Scientist: How does a binder grip a surface made largely of alanine and glycine, with few large side chains to hold and acidic groups nearby? That is the problem at this site on a glycosyl transferase family 1 domain-containing protein from Micrococcales.

The target sequence is: MARHAFLVPADLPGPSGGLTYNRRVLAQWRAVGLDVEEVAVPGRWPEASPADRETLTRLASAHRRVLIDGIIASAAPDELAQAAASGTEISVLVHLPLPAESGLSFEDAQRLTASERATVGAGYTVVCTSAWAQADLQARYGLDAVAVAEPGVDPAPLASGSTPARLLFLGAVTPRKNPLSLLQALQGLTALPWTLVIAGPQAQDPDYAAEVRAAAQALPAGRAVVLGPAQGRDLQQLWEQTDLLVLPSVAETYGMVVTEALSRGIPAMVGSGTGAQAALSGDPEGPRDGLSIPGAAVDPEDSHAWSEVLRDWLSDVSLRQTWSTAAQAHRARLRSWTHAAQDLRTAIEW

The starting minibinder is: MSEEELVEEAREIIRELEEELERRKEEKEFEVEVRGYRAKVRRVSRFYYVLASNEEGNFSLVLLLDEKYRLLYLIALRDGKKIFSQQFLSRLS

Modelled complex:
Amino acid sequence: MARHAFLVPADLPGPSGGLTYNRRVLAQWRAVGLDVEEVAVPGRWPEASPADRETLTRLASAHRRVLIDGIIASAAPDELAQAAASGTEISVLVHLPLPAESGLSFEDAQRLTASERATVGAGYTVVCTSAWAQADLQARYGLDAVAVAEPGVDPAPLASGSTPARLLFLGAVTPRKNPLSLLQALQGLTALPWTLVIAGPQAQDPDYAAEVRAAAQALPAGRAVVLGPAQGRDLQQLWEQTDLLVLPSVAETYGMVVTEALSRGIPAMVGSGTGAQAALSGDPEGPRDGLSIPGAAVDPEDSHAWSEVLRDWLSDVSLRQTWSTAAQAHRARLRSWTHAAQDLRTAIEW
Amino acid sequence: MSEEELVEEAREIIRELEEELERRKEEKEFEVEVRGYRAKVRRVSRFYYVLASNEEGNFSLVLLLDEKYRLLYLIALRDGKKIFSQQFLSRLS
């Protein structure tokens, strides 16, 4: 058994930002010779069976040092306490607080809050992926110390875009990611030339995904399409043809897709008051170092405001050029996965 | 053993450990015998984790204590399976 193990969920559907983060960091750690084992933990976390919880205890206790994905760790305070008492050194990586996910009943959100509080308040090293997420965890749970290890992004060639301009939503089709409000904002803009692609997993909230598909079909033919997850060559083609990323999430810890857009010179519109706003500008209170913001942050619950900003961008070639130029300038400031992996390793003292 | 008896047993273990915890506070981990349990004590940040196992190895208590040795969390195990747990986290200040 390796001295270091990264416990990750085995059975969660992907792709997702959290799963990608785990995979990319592991790849970098192995590239620099860290002896780390990826341990796939079975179960429908955070709603795991008693048998899956017993498996977690055994897997964690079998290693000297573990990093555990928060979707598992925050759901399993008892199991972590048992492993810690047996001698395991535990760190927890929170990609998204459990109660922040959409579709939770009040009772489930209360239960998951109590469970997560018990985990993150138990003396383990806690790491999250942005300063926004750090502040959020501190406010939720009264934590004194939460380390930050931001995601990386790969360099990419500049996107060519499309004529008419292409908007891209890339992410899970859920109320938290909020693509329905984007479709509502675009309903009044059909006199302007544009196309929209919504690409991502649809299984987490099938009823919501059906609403999104119906709203897209209600637009004139050829305007909007809803696709499943895109990967490999298909994903690269989507990026190449994109002029604007649209991420109207109501909650977002970092928004890795934002920096992926910026690496291609693609500007973004994001939900204000989320971690994606910081990913867009590097500062939730505005740009630092004199760089222009490569897009806009807009209240994700205000589809009229989204419609007005989209109208301005679609109607004004100078504004489109300004945002594109800013996105290209931000490419020099983007963090690599090598830096992200080193930051995480430093935070957990591996 | 009832749930009330498990909590009382945990409190008796802590009471009997307090002098050892204070005397050995610079050690990151140690073992002692208390009330017929072999107790492994481990410090994690400001907390103490205690794994108290009976002689047969078929019954254990996992205790989480704060820096003042107050009980924050109790897990009881029989044959490696959780039979009871209780949080006392509302006592954190």
């Amino acid at each position: 058994m390796a001295r270091h193990a990264f416990l990750v969920p085995a059975d969660l559907p992907g792709p997702s930002g959290g799963l990608t983060y785990n995979r990319r960091v592991l790849a970098q750690w192995r590239a620099v010779g860290l002896d780390v084992e990826e341990v796939a933990v079975p179960g429908r976390w955070p709603e795991a069976s008693p048998a899956d919880r017993e498996t977690l205890t055994r897997l964690a206790s079998a290693h000297r040092r573990v990093l555990i994905d928060g979707i598992i760790a925050s759901a399993a305070p008892d199991e972590l306490a048992q492993a810690a008492a047996s001698g395991t050194e535990i760190s927890v990586l929170v990609h998204l607080p459990l109660p922040a996910e959409s579709g939770l009943s009040f009772e489930d959100a209360q239960r998951l809050t109590a469970s997560e509080r018990a985990t993150v308040g138990a003396g383990y090293t806690v790491v999250c992926t942005s300063a926004w997420a750090q502040a959020d965890l501190q406010a939720r749970y009264g934590l004194d110390a939460v380390a930050v290890a931001e995601p990386g992004v790969d360099p990419a060639p500049l996107a060519s875009g499309s004529t008419p301009a292409r908007l891209l939503f890339l992410g899970a089709v859920t109320p938290r990611k909020n693509p329905l409000s984007l479709l509502q904002a675009l309903q009044g803009l059909t006199a302007l030339p544009w196309t929209l692609v919504i690409a991502g997993p649809q299984a987490q909230d099938p009823d919501y995904a059906a609403e999104v598909r119906a709203a897209a079909q209600a637009l004139p033919a050829g305007r909007a399409v809803v696709l499943g997850p895109a990967q490999g060559r298909d994903l690269q083609q989507l990026w190449e043809q994109t002029d604007l990323l649209v991420l109207p999430s109501v909650a977002e810890t970092y928004g890795m897709v934002v920096t992926e857009a910026l690496s291609r010179g693609i500007p973004a519109m994001v939900g204000s008051g989320t971690g994606a706003q910081a990913a867009l500008s590097g500062d939730p209170e505005g740009p630092r170092d004199g760089l222009s913001i490569p897009g806009a942050a807009v209240d994700p619950e205000d589809s009229h405001a989204w419609s007005e900003v989209l109208r301005d961008w679609l109607s004004d070639v100078s504004l489109r050029q300004t945002w594109s130029t800013a996105a290209q300038a931000h490419r020099a400031r983007l963090r690599s996965w090598t830096h992200a992996a080193q930051d995480l390793r430093t935070a957990i003292e591996w | 053993m009832s749930e009330e008896e498990l909590v009382e047993e945990a409190r008796e273990i802590i009471r009997e450990l307090e002098e050892e915890l204070e005397r050995r506070k610079e050690e990151k981990e140690f073992e002692v015998e208390v009330r017929g349990y072999r107790a492994k004590v481990r410090r994690v940040s400001r907390f103490y984790y205690v794994l108290a196992s009976n002689e047969e190895g078929n019954f254990s208590l996992v205790l989480l204590l704060d820096e003042k040795y107050r009980l924050l969390y109790l897990i009881a195990l029989r044959d490696g399976k959780k039979i009871f747990s209780q949080q006392f986290l509302s006592r954190l200040s």

Colleague: The binder lays a sheet across target helices and loops. All the structures and binding effects here come from computation, not measurement. Each variant is built on and compared with the template, the best design so far.

Scientist: Take p.Tyr73Val/p.Gln87Asn. Binder Tyr73 rests on target Pro77 and Asp78, hydrogen-bonding to the latter, while binder Gln87 grazes target Ala118. What happens?

Colleague: The pair is predicted to be very helpful and becomes the template. Val73 hardly reaches target Asp78, but Asn87 now hydrogen-bonds to it. Binder Leu89 gains target Ala122, and binder Ser90 meets target Ala114 and makes a backbone hydrogen bond to target Arg117. Removing the ring may let the sheet settle while asparagine takes over its polar role, though neither mutation is isolated.

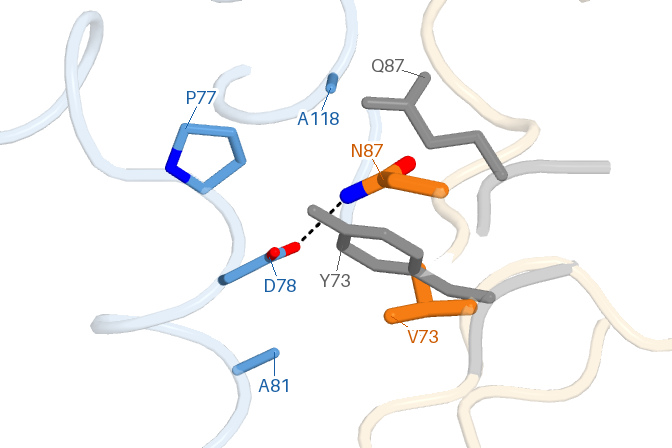
The p.Tyr73Val/p.Gln87Asn mutations, with old side chains gray, new ones orange, and target Pro77, Asp78, Ala81 and Ala118 blue. Only one of the repeated predictions is pictured each time, with dashes for its possible hydrogen bonds; some don't hold up in repeat predictions, and the text doesn't count them.

Scientist: What about p.Ser45Thr/p.Tyr49Phe/p.Ile75Ser? Ser45 touches target Gly123, and Ile75 target Asp78 and Gln82. Tyr49 lies against target Ala81, Ala84, Ala85 and Tyr124, hydrogen-bonding to Tyr124 and the Ala122 backbone.

Colleague: That is predicted to be severely harmful, leaving no reliable binding arrangement. Phenylalanine lacks the hydroxyl behind those bonds, and serine gives up isoleucine's nonpolar bulk. Either loss could matter.

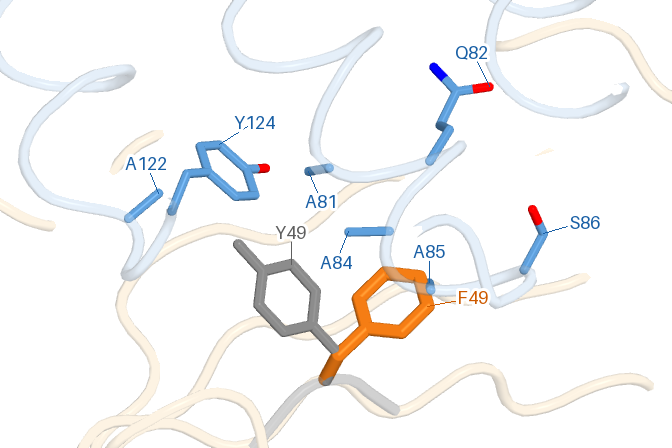
Binder p.Tyr49Phe, overlaid on the template's pose, among target Ala81, Ala84, Ala85, Ala122 and Tyr124.

Scientist: In p.Ser53Lys/p.Lys82Thr, the serine has no steady target partner, while the lysine forms salt bridges with target Asp78 and Glu79. How does it fare?

Colleague: The prediction is very harmful, and the binder cannot be placed with confidence. Short, neutral threonine cannot replace the salt bridges, and a lysine added on another strand apparently does not compensate.

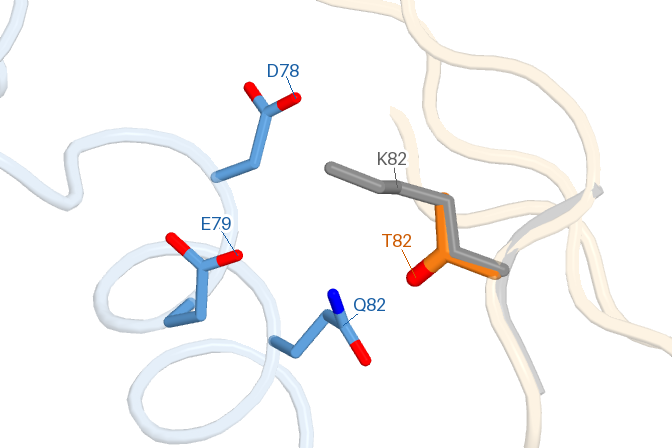
Binder p.Lys82Thr, superimposed on the template's pose, beside target Asp78, Glu79 and Gln82.

Scientist: And p.Tyr49His/p.Leu51Gln? Tyr49 sits among the target's alanines and Tyr124, and Leu51 just brushes target Ala85.

Colleague: These are expected to be strongly harmful. No dependable complex emerges. Histidine probably cannot reach the tyrosine's hydrogen-bond partners, while glutamine brings a polar amide toward a methyl-rich surface.

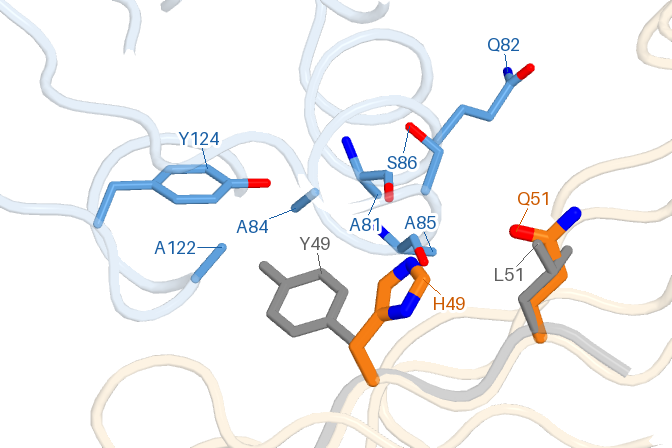
Binder p.Tyr49His/p.Leu51Gln, laid onto the template's pose, near target Ala81, Ala85, Ala122 and Tyr124.

Scientist: Consider p.Lys81Arg/p.Lys82Arg/p.Ser90Trp. Lys81 skims target Glu54, Lys82 pairs with target Asp78 and Glu79, and Ser90 meets target Ala114 and Arg117.

Colleague: The combination is predicted to be highly harmful, with the docking left uncertain. Both charges survive, so arginine's broader head may fit poorly, or tryptophan may crowd the binder loop.

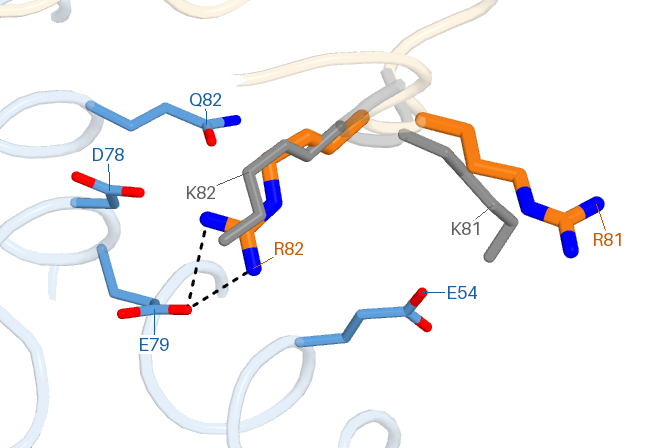
Binder p.Lys81Arg/p.Lys82Arg with target Glu54, Asp78, Glu79 and Gln82.

Scientist: What of p.Glu55Phe/p.Lys82Thr? Glu55 is a loop residue without lasting target contact, and Lys82 has those salt bridges.

Colleague: Very harmful, by prediction, and no clear pose results. Both variants containing Thr82 fare badly, which suggests the lost charge matters, although each carries another mutation.

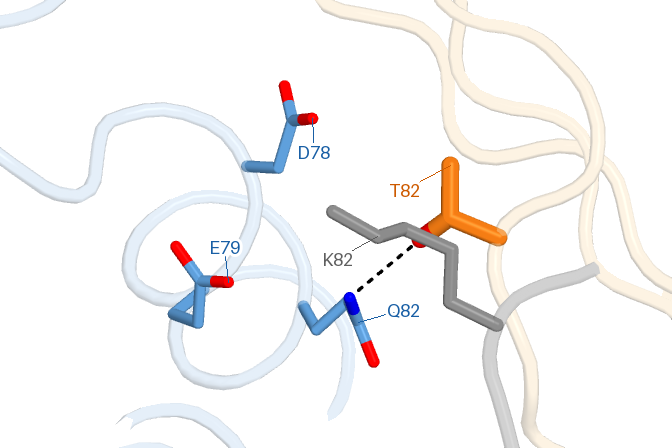
Binder p.Lys82Thr facing target Asp78, Glu79 and Gln82.

Scientist: Then p.Val73Arg/p.Leu77Met/p.Lys81Arg, where the old residues only lightly touch target Asp78, Gln82 and Glu54, respectively?

Colleague: It is computed to be severely harmful and yields no trustworthy placement. Arginine near an aspartate sounds attractive, but it may restore bulk that valine removes at binder position 73. Such faint contacts cannot settle the cause.

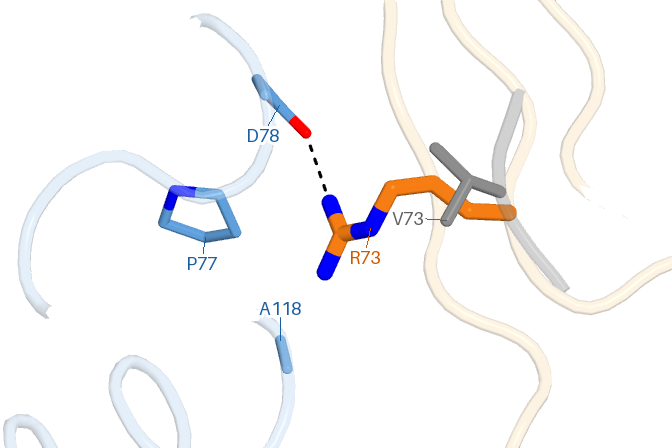
Binder p.Val73Arg near target Pro77, Asp78 and Ala118.

Scientist: How about p.Glu22Leu/p.Leu64Val? Glu22, in a binder helix, has no regular target contact, and Leu64, in the sheet, presses against target Ala122.

Colleague: This pair is predicted to be helpful and is carried forward. Leu22 has no steady partner either, and Val64 only grazes target Ala81. Binder Val44 gains target Gly123 and Tyr124, and binder Arg42 bonds to the target Thr88 backbone. Meanwhile, binder Leu89 loses target Ala118 and Ala122, and binder Ser90 loses target Ala114. The smaller valine may let the sheet shift, though the helix mutation could contribute.

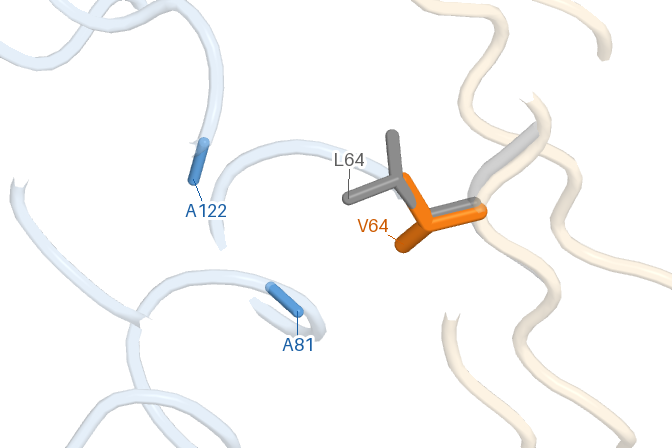
Binder p.Leu64Val with target Ala81 and Ala122.

Scientist: Now p.Arg42Met/p.Lys82Tyr. Arg42 lies on target Gly87 and hydrogen-bonds to the backbone of target Ala84 and Thr88. Lys82 still pairs with target Asp78 and Glu79.

Colleague: Together they are predicted to be strongly harmful. No convincing interface forms. Methionine cannot donate hydrogen bonds to backbone carbonyls and tyrosine has no positive charge, so separate polar anchors probably disappear at once.

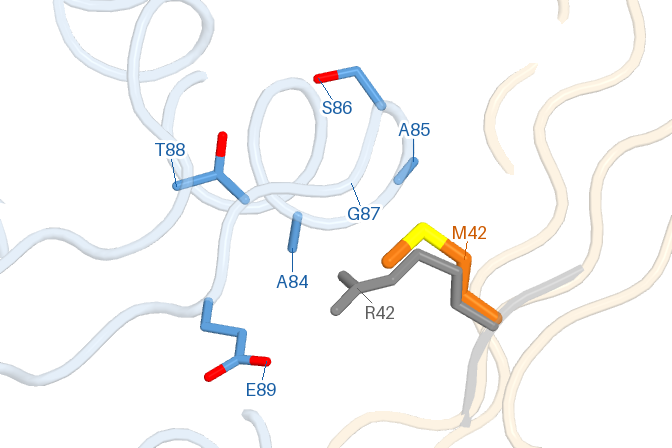
Binder p.Arg42Met, overlaid on the template's pose, beside target Ala84, Gly87 and Thr88.

Scientist: With p.Lys82Tyr/p.Ser85Lys/p.Asn87Leu, one strand changes throughout. Lys82 bridges the target acids, Ser85 hydrogen-bonds to target Asp78, and Asn87 now just brushes target Ala118.

Colleague: The modelled effect is very harmful, with no settled binding mode. Moving the lysine along the strand may not reproduce the geometry around target Asp78, and the serine hydroxyl goes too.

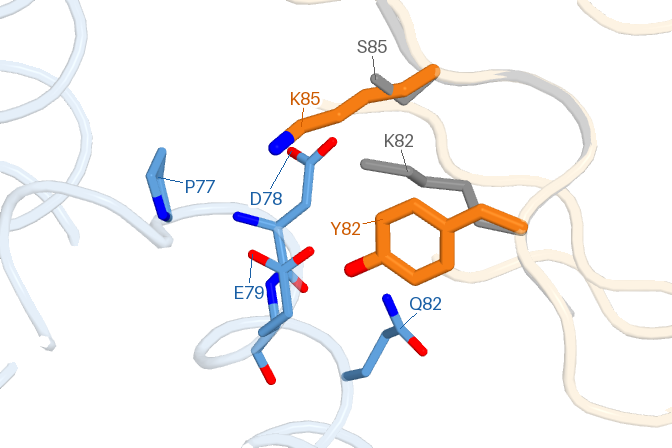
Binder p.Lys82Tyr/p.Ser85Lys, placed on the template's pose, near target Pro77, Asp78, Glu79 and Gln82.

Scientist: What does p.Arg42Lys/p.Tyr49Asn do? Arg42 holds the target backbone at Ala84 and Thr88, and Tyr49 spans the target's alanines and Tyr124.

Colleague: It is expected to be highly harmful, and the binder's position becomes unclear. Lysine keeps the charge but lacks arginine's forked array of donors. Asparagine is probably too short to stand in for tyrosine.

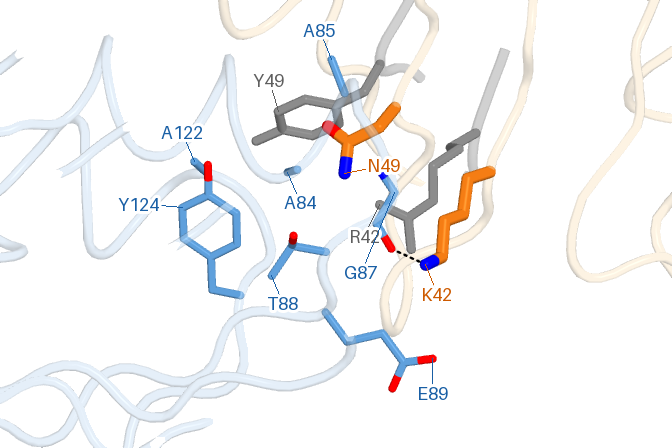
Binder p.Arg42Lys/p.Tyr49Asn with target Ala84, Gly87, Thr88, Ala122 and Tyr124.

Scientist: And p.Glu56Ser/p.Leu77Ile/p.Phe84Tyr? Leu77 leans on target Gln82, while the other two make no consistent target contact.

Colleague: These are predicted to be helpful, and all three enter the template. Ile77 keeps target Gln82, while Ser56 and Tyr84 remain without steady partners. Binder Asn87 regains its bond to target Asp78, and binder Leu89 returns to target Ala118 and Ala122. Isoleucine suits strands and might steady the sheet, but the mutated residues' own contacts do not explain the gain.

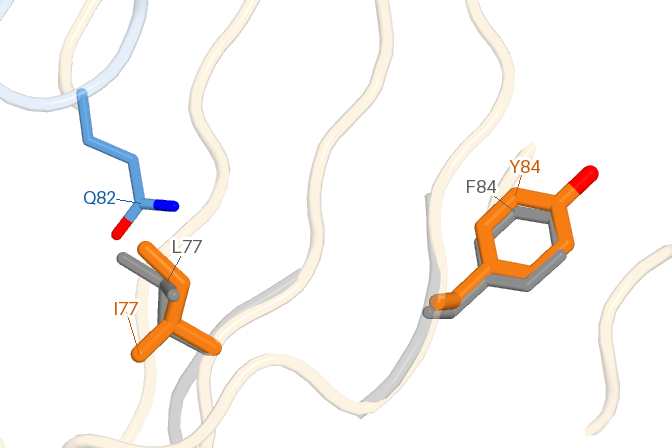
Binder p.Leu77Ile/p.Phe84Tyr with target Gln82.

Scientist: In p.Val64Ser/p.Lys81Arg, the valine scarcely meets target Ala81, and the lysine now has a salt bridge with target Glu54. What follows?

Colleague: A severely harmful effect is predicted, without a credible pose. Serine may be too polar for a sheet position that accepts leucine and valine. However, Arg81 also appears in earlier harmful variants and could share the blame.

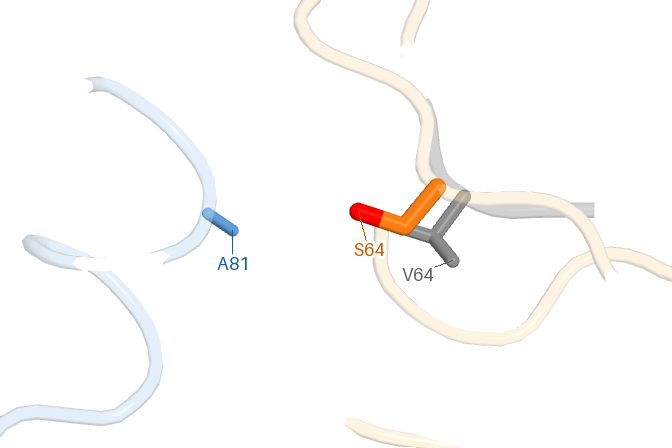
Binder p.Val64Ser beside target Ala81.

Scientist: What about p.Lys28Tyr/p.Tyr49Leu/p.Ile75Asn? Lys28 pairs with target Glu89, Tyr49 covers the alanine patch, and Ile75 rests against target Asp78 and Gln82.

Colleague: That set is computed to be very harmful. Its placement is unresolved. It removes a salt bridge, a hydrogen-bonding ring and a nonpolar contact, and any of those losses might be responsible.

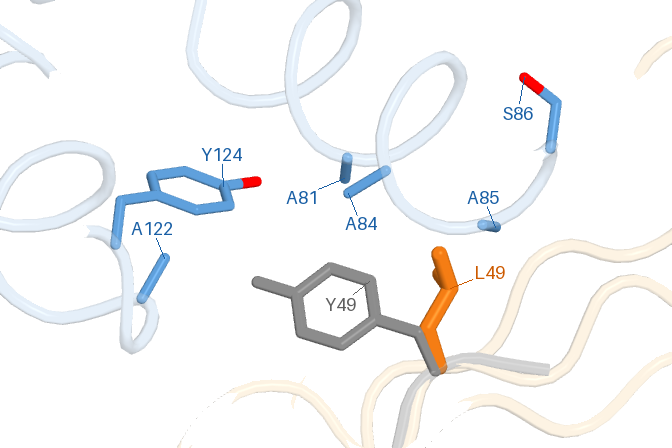
Binder p.Tyr49Leu, superimposed on the template's pose, among target Ala81, Ala84, Ala85, Ala122 and Tyr124.

Scientist: How does p.Tyr49Trp/p.Arg91Ser compare? Tyr49 bonds to target Ala122 and Tyr124, and Arg91 only skims target Arg117.

Colleague: It is predicted to be strongly harmful, giving no well-defined complex. Tryptophan is aromatic, but it is wider and puts its donor elsewhere, so it probably cannot copy tyrosine's fit. Losing the arginine may also count.

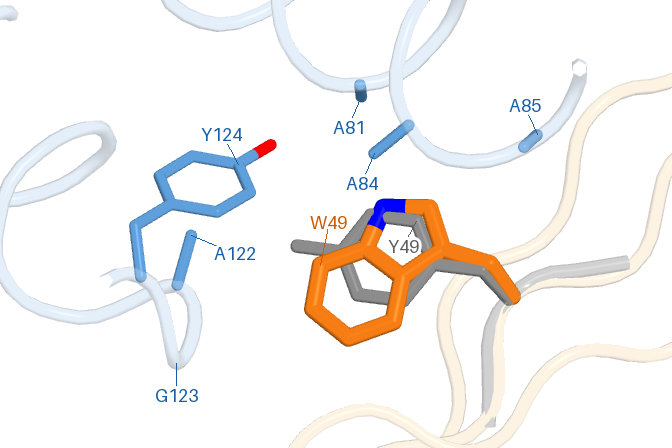
Binder p.Tyr49Trp, laid onto the template's pose, near target Ala81, Ala85, Ala122, Gly123 and Tyr124.

Scientist: And p.Arg42Tyr/p.Ser45Ala? In this template Arg42 bonds to the backbone of target Ala84 and Gly87, and Ser45 touches target Gly123.

Colleague: Here the prediction is highly harmful, with no reliable orientation. A rigid phenol seems a poor substitute for arginine among backbone carbonyls, though the alanine's effect cannot be separated out.

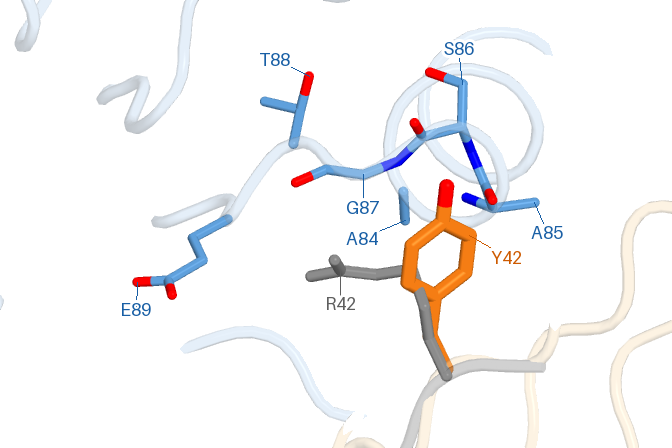
Binder p.Arg42Tyr, overlaid on the template's pose, beside target Ala84, Gly87, Thr88 and Glu89.

Scientist: Which design comes out best overall?

Colleague: The one carrying p.Glu22Leu/p.Glu56Ser/p.Leu64Val/p.Tyr73Val/p.Leu77Ile/p.Phe84Tyr/p.Gln87Asn. It is predicted to be far better than the start, and its interface is modelled with confidence.

Its sequence is: MSEEELVEEAREIIRELEEELLRRKEEKEFEVEVRGYRAKVRRVSRFYYVLASNESGNFSLVLVLDEKYRLLVLIAIRDGKKIYSQNFLSRLS

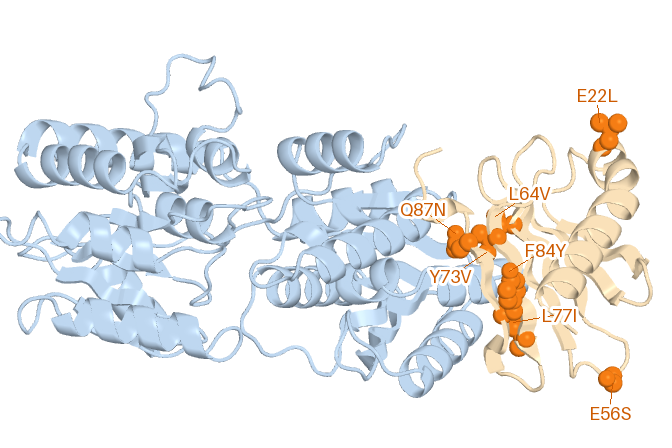
The whole final complex, with the target pale blue, the binder pale orange, and side chains that differ from the start as orange spheres.

Scientist: So what does this target want from a binder?

Colleague: The predictions favor tyrosine at binder position 49, with its ring on the target's alanines and its hydroxyl bonded to target Ala122 and Tyr124, and arginine at 42 to reach exposed target backbone. Binder Lys82 supplies positive charge for target Asp78 and Glu79, while binder Ser85 and Asn87 offer short hydrogen-bond donors to that aspartate. Binder Lys28 and Lys81 pair with target Glu89 and Glu54.

Around these, they favor nonpolar cover from binder Val44, Phe47, Leu51, Val62, Ile75, Ile77 and Leu89, with compact valines at 64 and 73. They argue against replacing binder Tyr49, Arg42, Lys81 or Lys82, even with similar residues, and against polar groups at 51, 64 or 75 or bulk at 73 or 90. Because every variant combines mutations, these preferences for single positions remain inferences.